The target is the rhodanese-like domain-containing protein from Tahibacter.

Target sequence: MSLRARSVLAFATFAIGGLAAVAGSSQPPLAGDEVAAVDLAGWLRERREKLCVLDARSADAFDAGHLPGARRLADSAASDDGDTVVVYADRDVDAGVADALRRQSAARVLRLHGGLRAWNDEVLFPVLRGDASAGQRQRFEARAALSRYFGGTPRQLDPGEAAGRTRSRRGC

Starting nanobody, numbered sequentially along the chain: EVQLVESGGGLVQAGESLRLSCAASGSIANALVVGWYRQPPGKQREGVAAILAGVLTQYAESVKGRFAISKANAKNTVYLQMNSLRPEDTAVYYCKVVLRGKEYWGQGTQVTVSS

All structures and outcomes here came from computational prediction rather than measurement, and real binding may differ.

## Round 1: positions 56, 101 and 103

Changing the binder's leucine 56 to arginine, glycine 101 to arginine and glutamate 103 to threonine gave a higher predicted affinity, and this variant became the current lead. Leu56 had only grazed the target's Ala56 and Val97. Arg56, in CDR2, packed against both, hydrogen-bonded to the Ala56 backbone and formed a salt bridge with target Asp94. In CDR3, Arg101 paired with target Asp80, while Thr103 touched target Ala77 more lightly than glutamate had. Matching positive side chains to acidic partners probably helped, though the three contributions could not be separated.

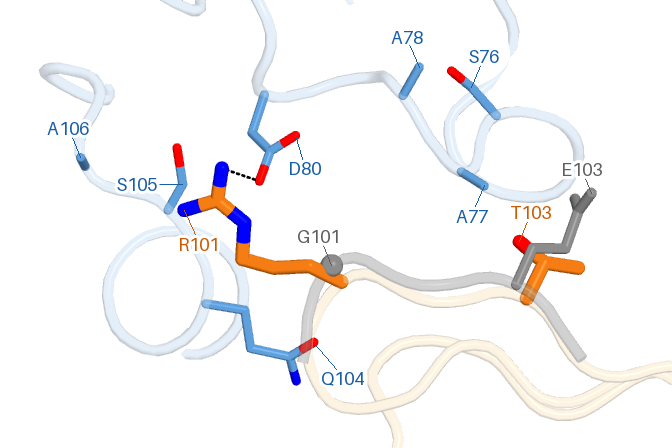
Glycine 101 to arginine and glutamate 103 to threonine near target Ala77, Asp80 and Gln104, with old side chains gray, new ones orange and target residues blue. Throughout, dashed lines are the polar contacts of just the one model drawn; the text follows the consensus of the predictions, so the two can differ.

## Round 2: positions 56, 58 and 96

With arginine 56 to proline, glutamine 58 to lysine and lysine 96 to glutamate, the design ranked far worse than the current lead. It could not be placed reliably on the target, so only the old contacts offered clues. All three original residues had hydrogen-bonded to the target backbone, at Ala56 or Ala74. Proline could not replace the salt bridge, and Lys58 may have been repelled by target Arg72.

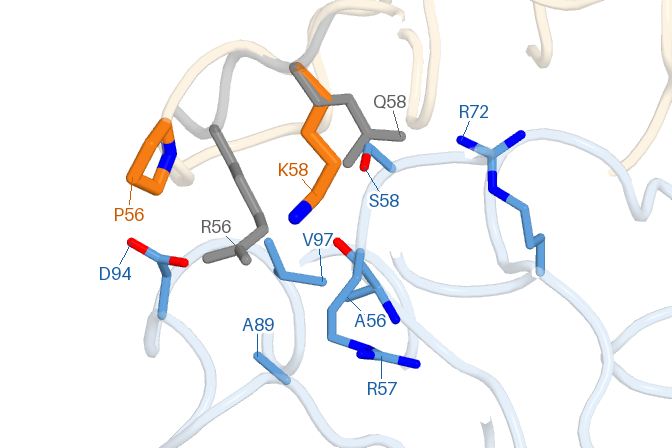
Glutamine 58 to lysine and arginine 56 to proline, overlaid on the current lead's pose beside target Ala56, Arg72 and Asp94.

## Round 3: positions 31, 32 and 99

Alanine 31 to valine, leucine 32 to phenylalanine and leucine 99 to isoleucine were together predicted to be very damaging. No dependable binding mode emerged. The binder's Ala31 and Leu99 had merely brushed target Gln104, whereas Leu32 in CDR1 had nestled against target Leu73, Ala100 and Leu101. A rigid aromatic ring may have been too bulky for that hydrophobic patch.

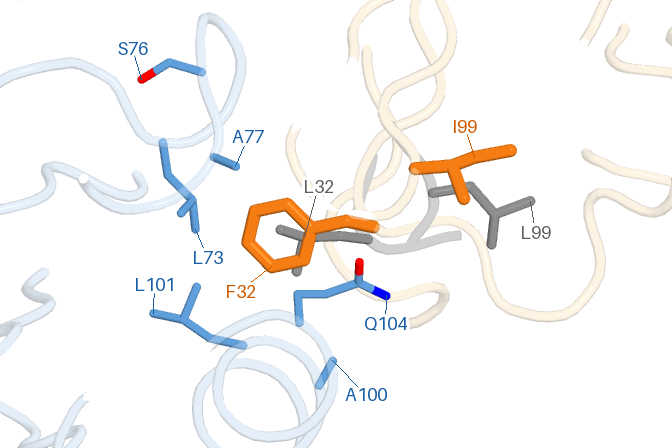
Leucine 32 to phenylalanine and leucine 99 to isoleucine, with target Leu73, Ala100, Leu101 and Gln104.

## Round 4: positions 32, 56 and 59

Leucine 32 to phenylalanine, arginine 56 to aspartate and tyrosine 59 to valine left predicted affinity far lower. The binder's placement was uncertain. Besides crowding the hydrophobic patch, as seemed likely with phenylalanine, the variant replaced the positive partner of target Asp94 with a like charge. Binder Tyr59 had made only faint contact with target Ser58 and Asp60, making it a less obvious cause.

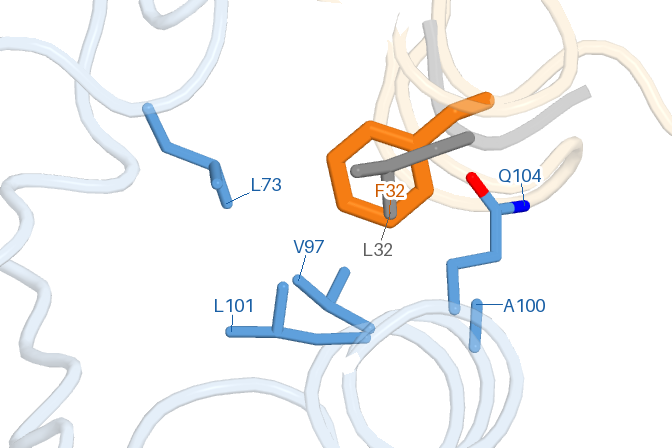
Leucine 32 to phenylalanine among target Leu73, Val97, Ala100 and Leu101.

## Round 5: positions 33 and 52

The pairing of valine 33 to leucine with leucine 52 to proline ranked far worse, yielding no credible complex. In the current lead, Val33 rested on target Ala74, and Leu52 covered target Ala56, Leu73 and Ala74. Proline has less reach than leucine and restricts the backbone, so it may have both removed packing and distorted CDR2.

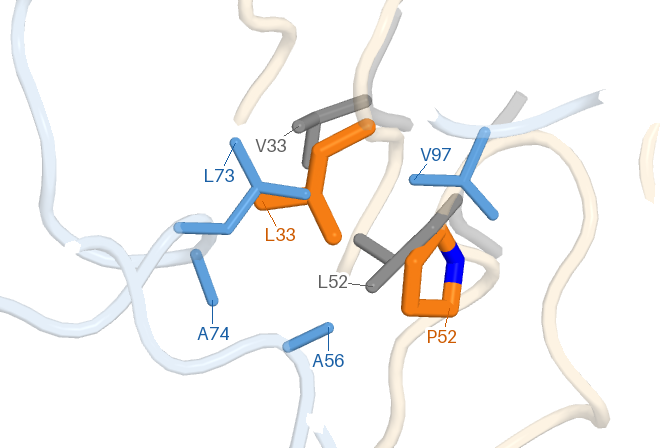
Leucine 52 to proline and valine 33 to leucine beside target Ala56, Leu73 and Ala74.

## Round 6: positions 32 and 33

Substituting leucine 32 to proline and valine 33 to threonine lowered predicted affinity sharply. The prediction settled on no clear arrangement. These CDR1 neighbours had supplied nonpolar contact with target Leu73, Ala74, Ala100 and Leu101. Proline probably gave up much of it, while threonine, although shaped like valine, brought a hydroxyl that is costly to bury without a partner.

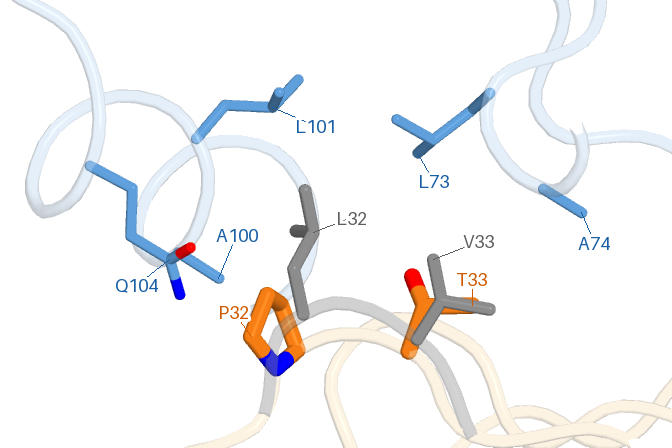
Leucine 32 to proline and valine 33 to threonine, superimposed on the current lead's pose near target Leu73, Ala74 and Leu101.

## Round 7: positions 33, 56 and 59

A variant with valine 33 to alanine, arginine 56 to isoleucine and tyrosine 59 to arginine ranked worse. Ile56 still lay against target Asp94 and Val97 but lacked arginine's salt bridge and hydrogen bond. The smaller Ala33 scarcely reached target Ala74, Arg59 found no lasting partner, and the binder's framework Tyr37 lost its bond to the Ala74 backbone. New salt bridges from binder Lys96 and Arg101 to target Asp75 and Asp81, respectively, apparently did not compensate.

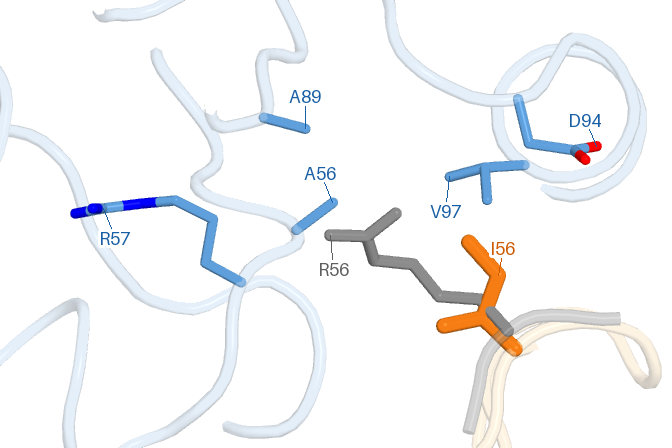
Arginine 56 to isoleucine next to target Ala56, Asp94 and Val97.

## Round 8: positions 32, 52 and 53

Leucine 32 to tryptophan, leucine 52 to valine and alanine 53 to proline were predicted to be severely damaging as a set. No trustworthy pose was found. Both leucines had packed against target Leu73, and Ala53 against target Val97. Enlarging one leucine while shortening the other plausibly spoiled the fit even though both positions stayed hydrophobic, and proline may have added strain.

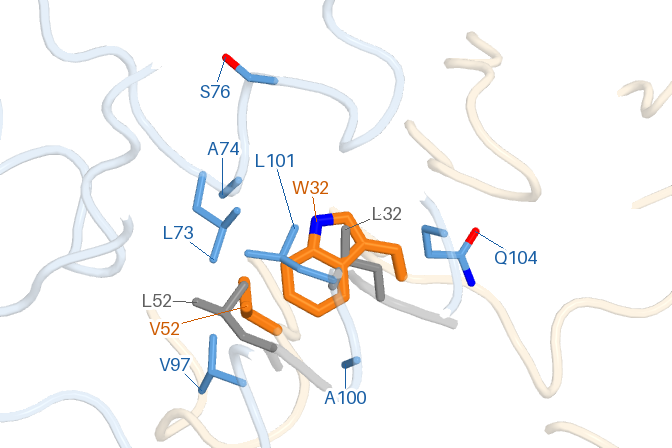
Leucine 32 to tryptophan and leucine 52 to valine, with target Leu73, Ala74, Val97 and Leu101.

## Round 9: positions 56, 58 and 100

After arginine 56 to leucine, glutamine 58 to glutamate and arginine 100 to asparagine, predicted affinity was lower. Leu56 kept only the packing against target Val97. Glu58 gained a salt bridge with target Arg72, but neither position now hydrogen-bonded to the backbone of target Ala56. Asn100 preserved the bond to target Gln104, which used the binder's main chain. The new charge pair seemed a poor trade for the lost CDR2 contacts.

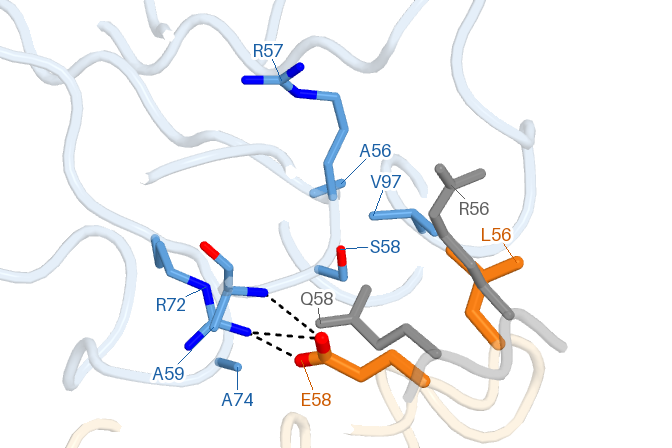
Glutamine 58 to glutamate and arginine 56 to leucine near target Ala56, Arg72 and Val97.

## Round 10: positions 55, 58 and 99

Combining valine 55 to threonine, glutamine 58 to aspartate and leucine 99 to phenylalanine made the design rank far worse. Its position on the target was unresolved. Binder Val55 and Leu99 had been marginal contacts, but Gln58 had bonded to both Arg72 and the Ala56 backbone of the target. A charged aspartate side chain cannot donate a hydrogen bond as an amide can, which may explain part of the loss.

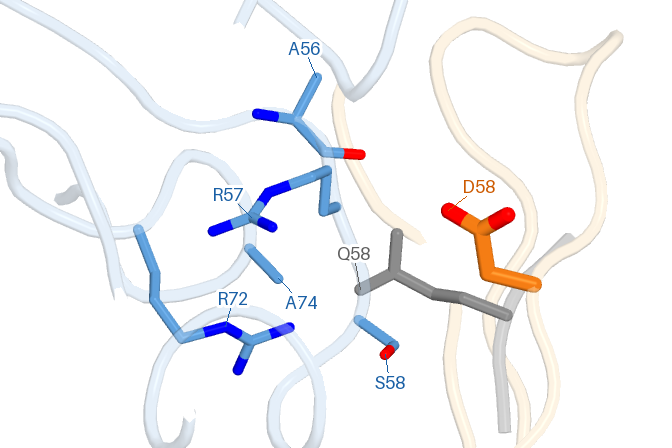
Glutamine 58 to aspartate beside target Ala56, Ser58 and Arg72.

## Round 11: positions 53, 58 and 102

Alanine 53 to glycine, glutamine 58 to asparagine and lysine 102 to arginine were predicted to be advantageous, and all three passed into the current lead. Asn58 retained the bond to the target's Ala56 backbone and added one to its Arg57 backbone, while losing Arg72. Gly53 gave up close packing on target Val97, but nearby Val55 settled against target Asp94. Arg102 only skimmed target Ala78, and binder Arg101 replaced Asn30 in bonding to target Gln104. A shorter amide and a more flexible CDR2 may have improved the fit.

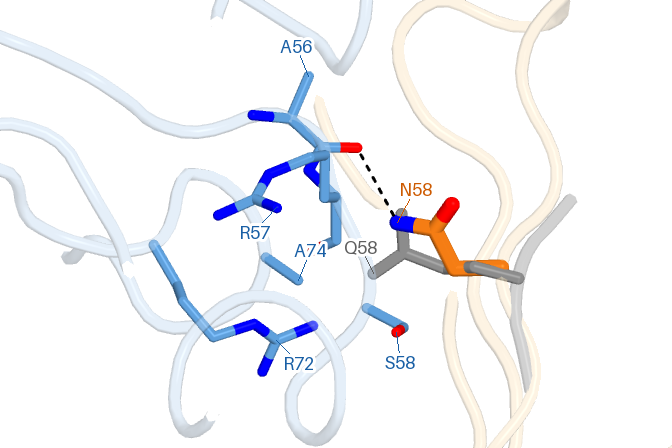
Glutamine 58 to asparagine with target Ala56, Arg57, Ser58 and Arg72.

## Round 12: positions 57 and 99

With threonine 57 to leucine and leucine 99 to glutamine, the design ranked better and became the current lead. The substituted residues' own contacts did not explain this: binder position 57 had no stable partner before or after, and position 99 still just grazed target Gln104. The effect may have been indirect. Binder Val33 gained packing on target Leu73 and Asn58 traded its contacts with target Arg57 for a bond to Arg72, although Tyr37 lost a bond to target Asp75.

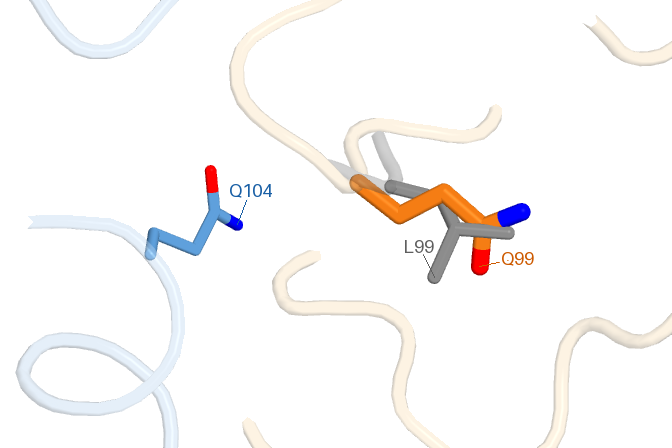
Leucine 99 to glutamine near target Gln104.

## Round 13: positions 52 and 103

Leucine 52 to glycine and threonine 103 to tyrosine gave a much lower predicted affinity, with no reliable bound structure. Glycine removed the whole side chain that had covered target Ala56, Leu73 and Ala74, probably leaving a gap. Binder Thr103 had by now acquired a hydrogen bond to the backbone of target Ala78, which tyrosine's more distant hydroxyl was unlikely to reproduce.

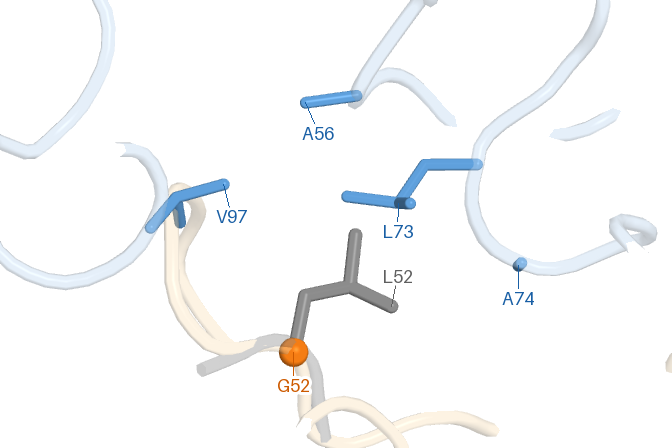
Leucine 52 to glycine, placed on the current lead's pose beside target Ala56, Leu73 and Ala74.

## Round 14: positions 56, 101 and 103

The combination of arginine 56 to lysine, arginine 101 to asparagine and threonine 103 to arginine ranked far worse. Lys56 still packed against target Ala56 and Val97, yet made neither the Asp94 salt bridge nor the backbone hydrogen bond. This suggested that arginine's reach and branched tip mattered beyond its charge. CDR3 may have shared the blame, since Asn101 lost the bond to target Gln104 and Arg103 bonded to the target backbone at Asp75 instead of Ala78.

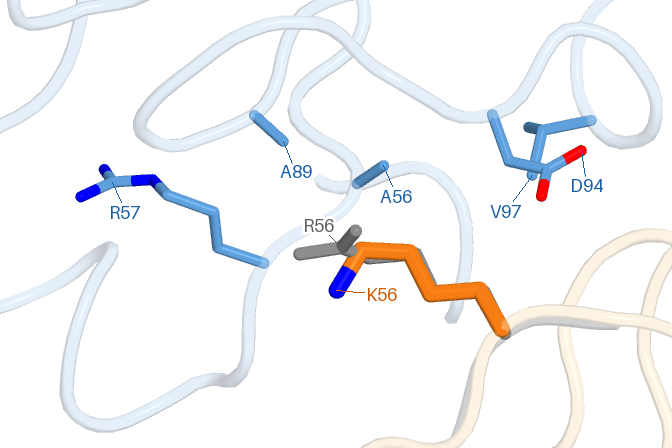
Arginine 56 to lysine with target Ala56, Asp94 and Val97.

## Round 15: positions 32 and 52

Changing leucine 32 to glutamate and leucine 52 to valine was predicted to be highly damaging. The complex could not be modelled with confidence. In the old arrangement, Glu32 would have pressed a charge against target Leu73, Ala100 and Leu101, shedding water for little return. The shorter Val52 probably weakened the adjoining packing too.

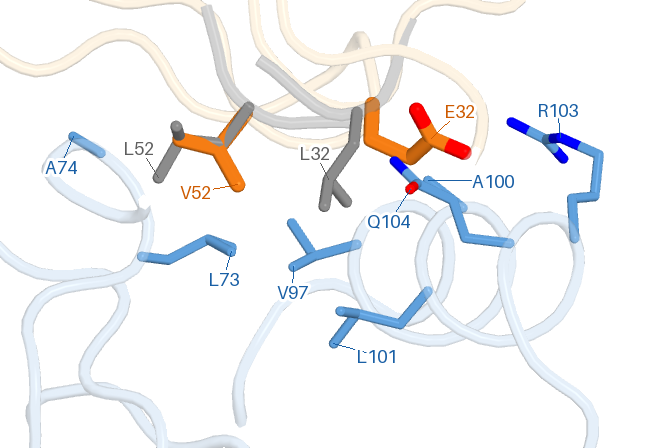
Leucine 32 to glutamate and leucine 52 to valine, overlaid on the current lead's pose near target Leu73, Ala74, Ala100 and Leu101.

## Round 16: positions 52, 58 and 100

Following leucine 52 to serine, asparagine 58 to tyrosine and arginine 100 to tyrosine, predicted affinity was far lower. No convincing placement appeared. Small, polar serine was presumably a poor match for target Leu73 and Ala74, and tyrosine may not have fitted where Asn58 had linked target Ala56 and Arg72. Binder Arg100 had little contact left to lose.

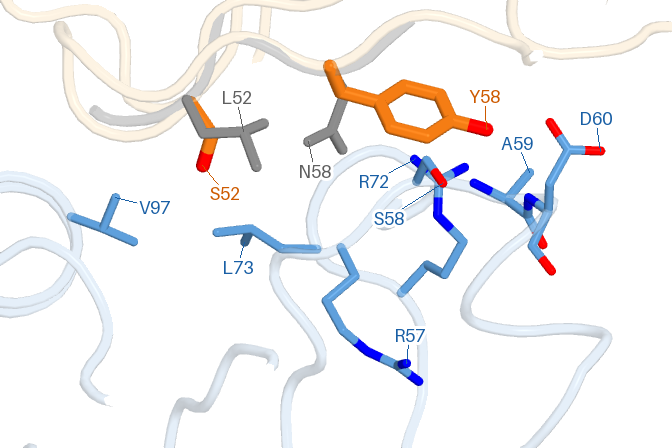
Asparagine 58 to tyrosine and leucine 52 to serine, superimposed on the current lead's pose with target Ser58, Arg72 and Leu73.

## Round 17: positions 52, 59 and 103

A design carrying leucine 52 to proline, tyrosine 59 to phenylalanine and threonine 103 to serine ranked far worse and had no well-defined pose. The latter two substitutions were conservative, keeping a ring and a hydroxyl respectively. Loss of Leu52's packing against target Ala56, Leu73 and Ala74 was therefore the likeliest cause, though it was not tested alone.

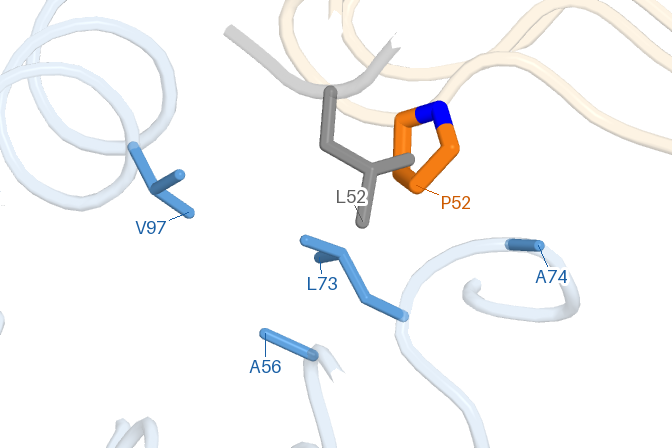
Leucine 52 to proline near target Ala56, Leu73, Ala74 and Val97.

## Round 18: positions 58, 99 and 103

Asparagine 58 to glutamate, glutamine 99 to leucine and threonine 103 to glutamate resulted in lower predicted affinity. Glu58 leaned on target Arg57 and bonded to the target's Ser58 backbone, giving up the bonds to Ala56 and Arg72. Glu103 packed against target Ala77 but lacked threonine's bond to Ala78, while Leu99 remained peripheral. The longer acidic side chains seemed less suited to these sites than the compact neutral ones.

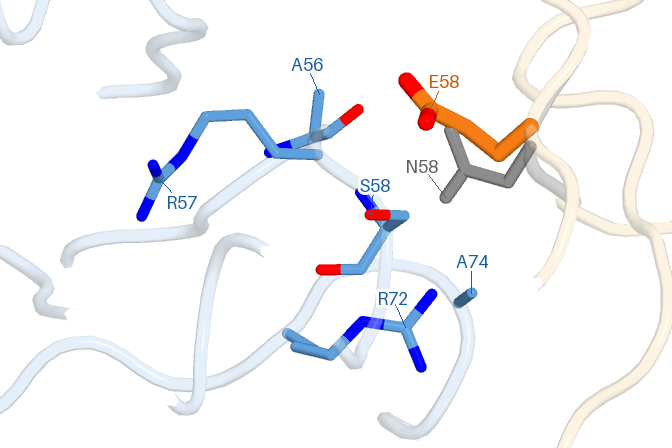
Asparagine 58 to glutamate beside target Ala56, Arg57, Ser58 and Arg72.

## The final design and the target's preferences

The best design came from round 12 and also carried the substitutions of rounds 1 and 11. It ranked far better than the starting nanobody, and its interface was predicted with confidence.

Final sequence: EVQLVESGGGLVQAGESLRLSCAASGSIANALVVGWYRQPPGKQREGVAAILGGVRLNYAESVKGRFAISKANAKNTVYLQMNSLRPEDTAVYYCKVVQRRRTYWGQGTQVTVSS

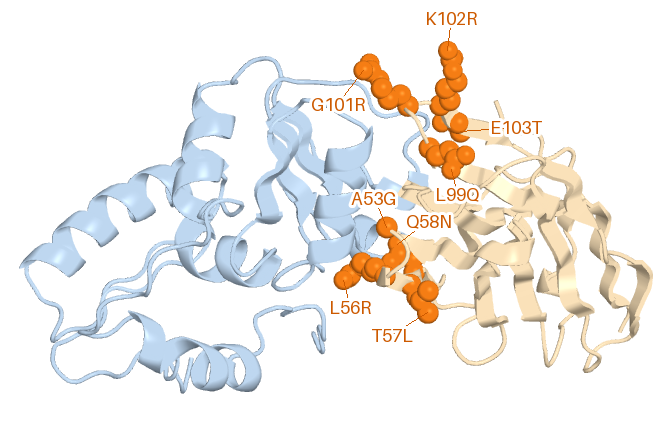
The whole final complex, with the target pale blue, the binder pale orange and side chains that differ from the start as orange spheres.

Because substitutions always came in groups, the preference at any one position remained an inference. The predictions favored an aliphatic core of binder Leu32, Val33 and Leu52 against target Leu73, Ala74, Ala100 and Leu101. Beside it, they favored arginine at binder position 56, reaching both Asp94 and the Ala56 backbone of the target, and a neutral amide at 58, linking that backbone to target Arg72. Binder Tyr37, Lys96 and Thr103 added hydrogen bonds to the target backbone between Ala74 and Ala78, and the main chain of Arg101 held target Gln104.

Every variant that replaced Leu32 or Leu52 ranked far worse, even when the replacement was hydrophobic. The predictions thus favored keeping both leucines and Arg56, and avoiding prolines in the contacting parts of CDR1 and CDR2, charged or bulky side chains at binder positions 58 and 103, and new salt bridges gained at the expense of hydrogen bonds to the target backbone.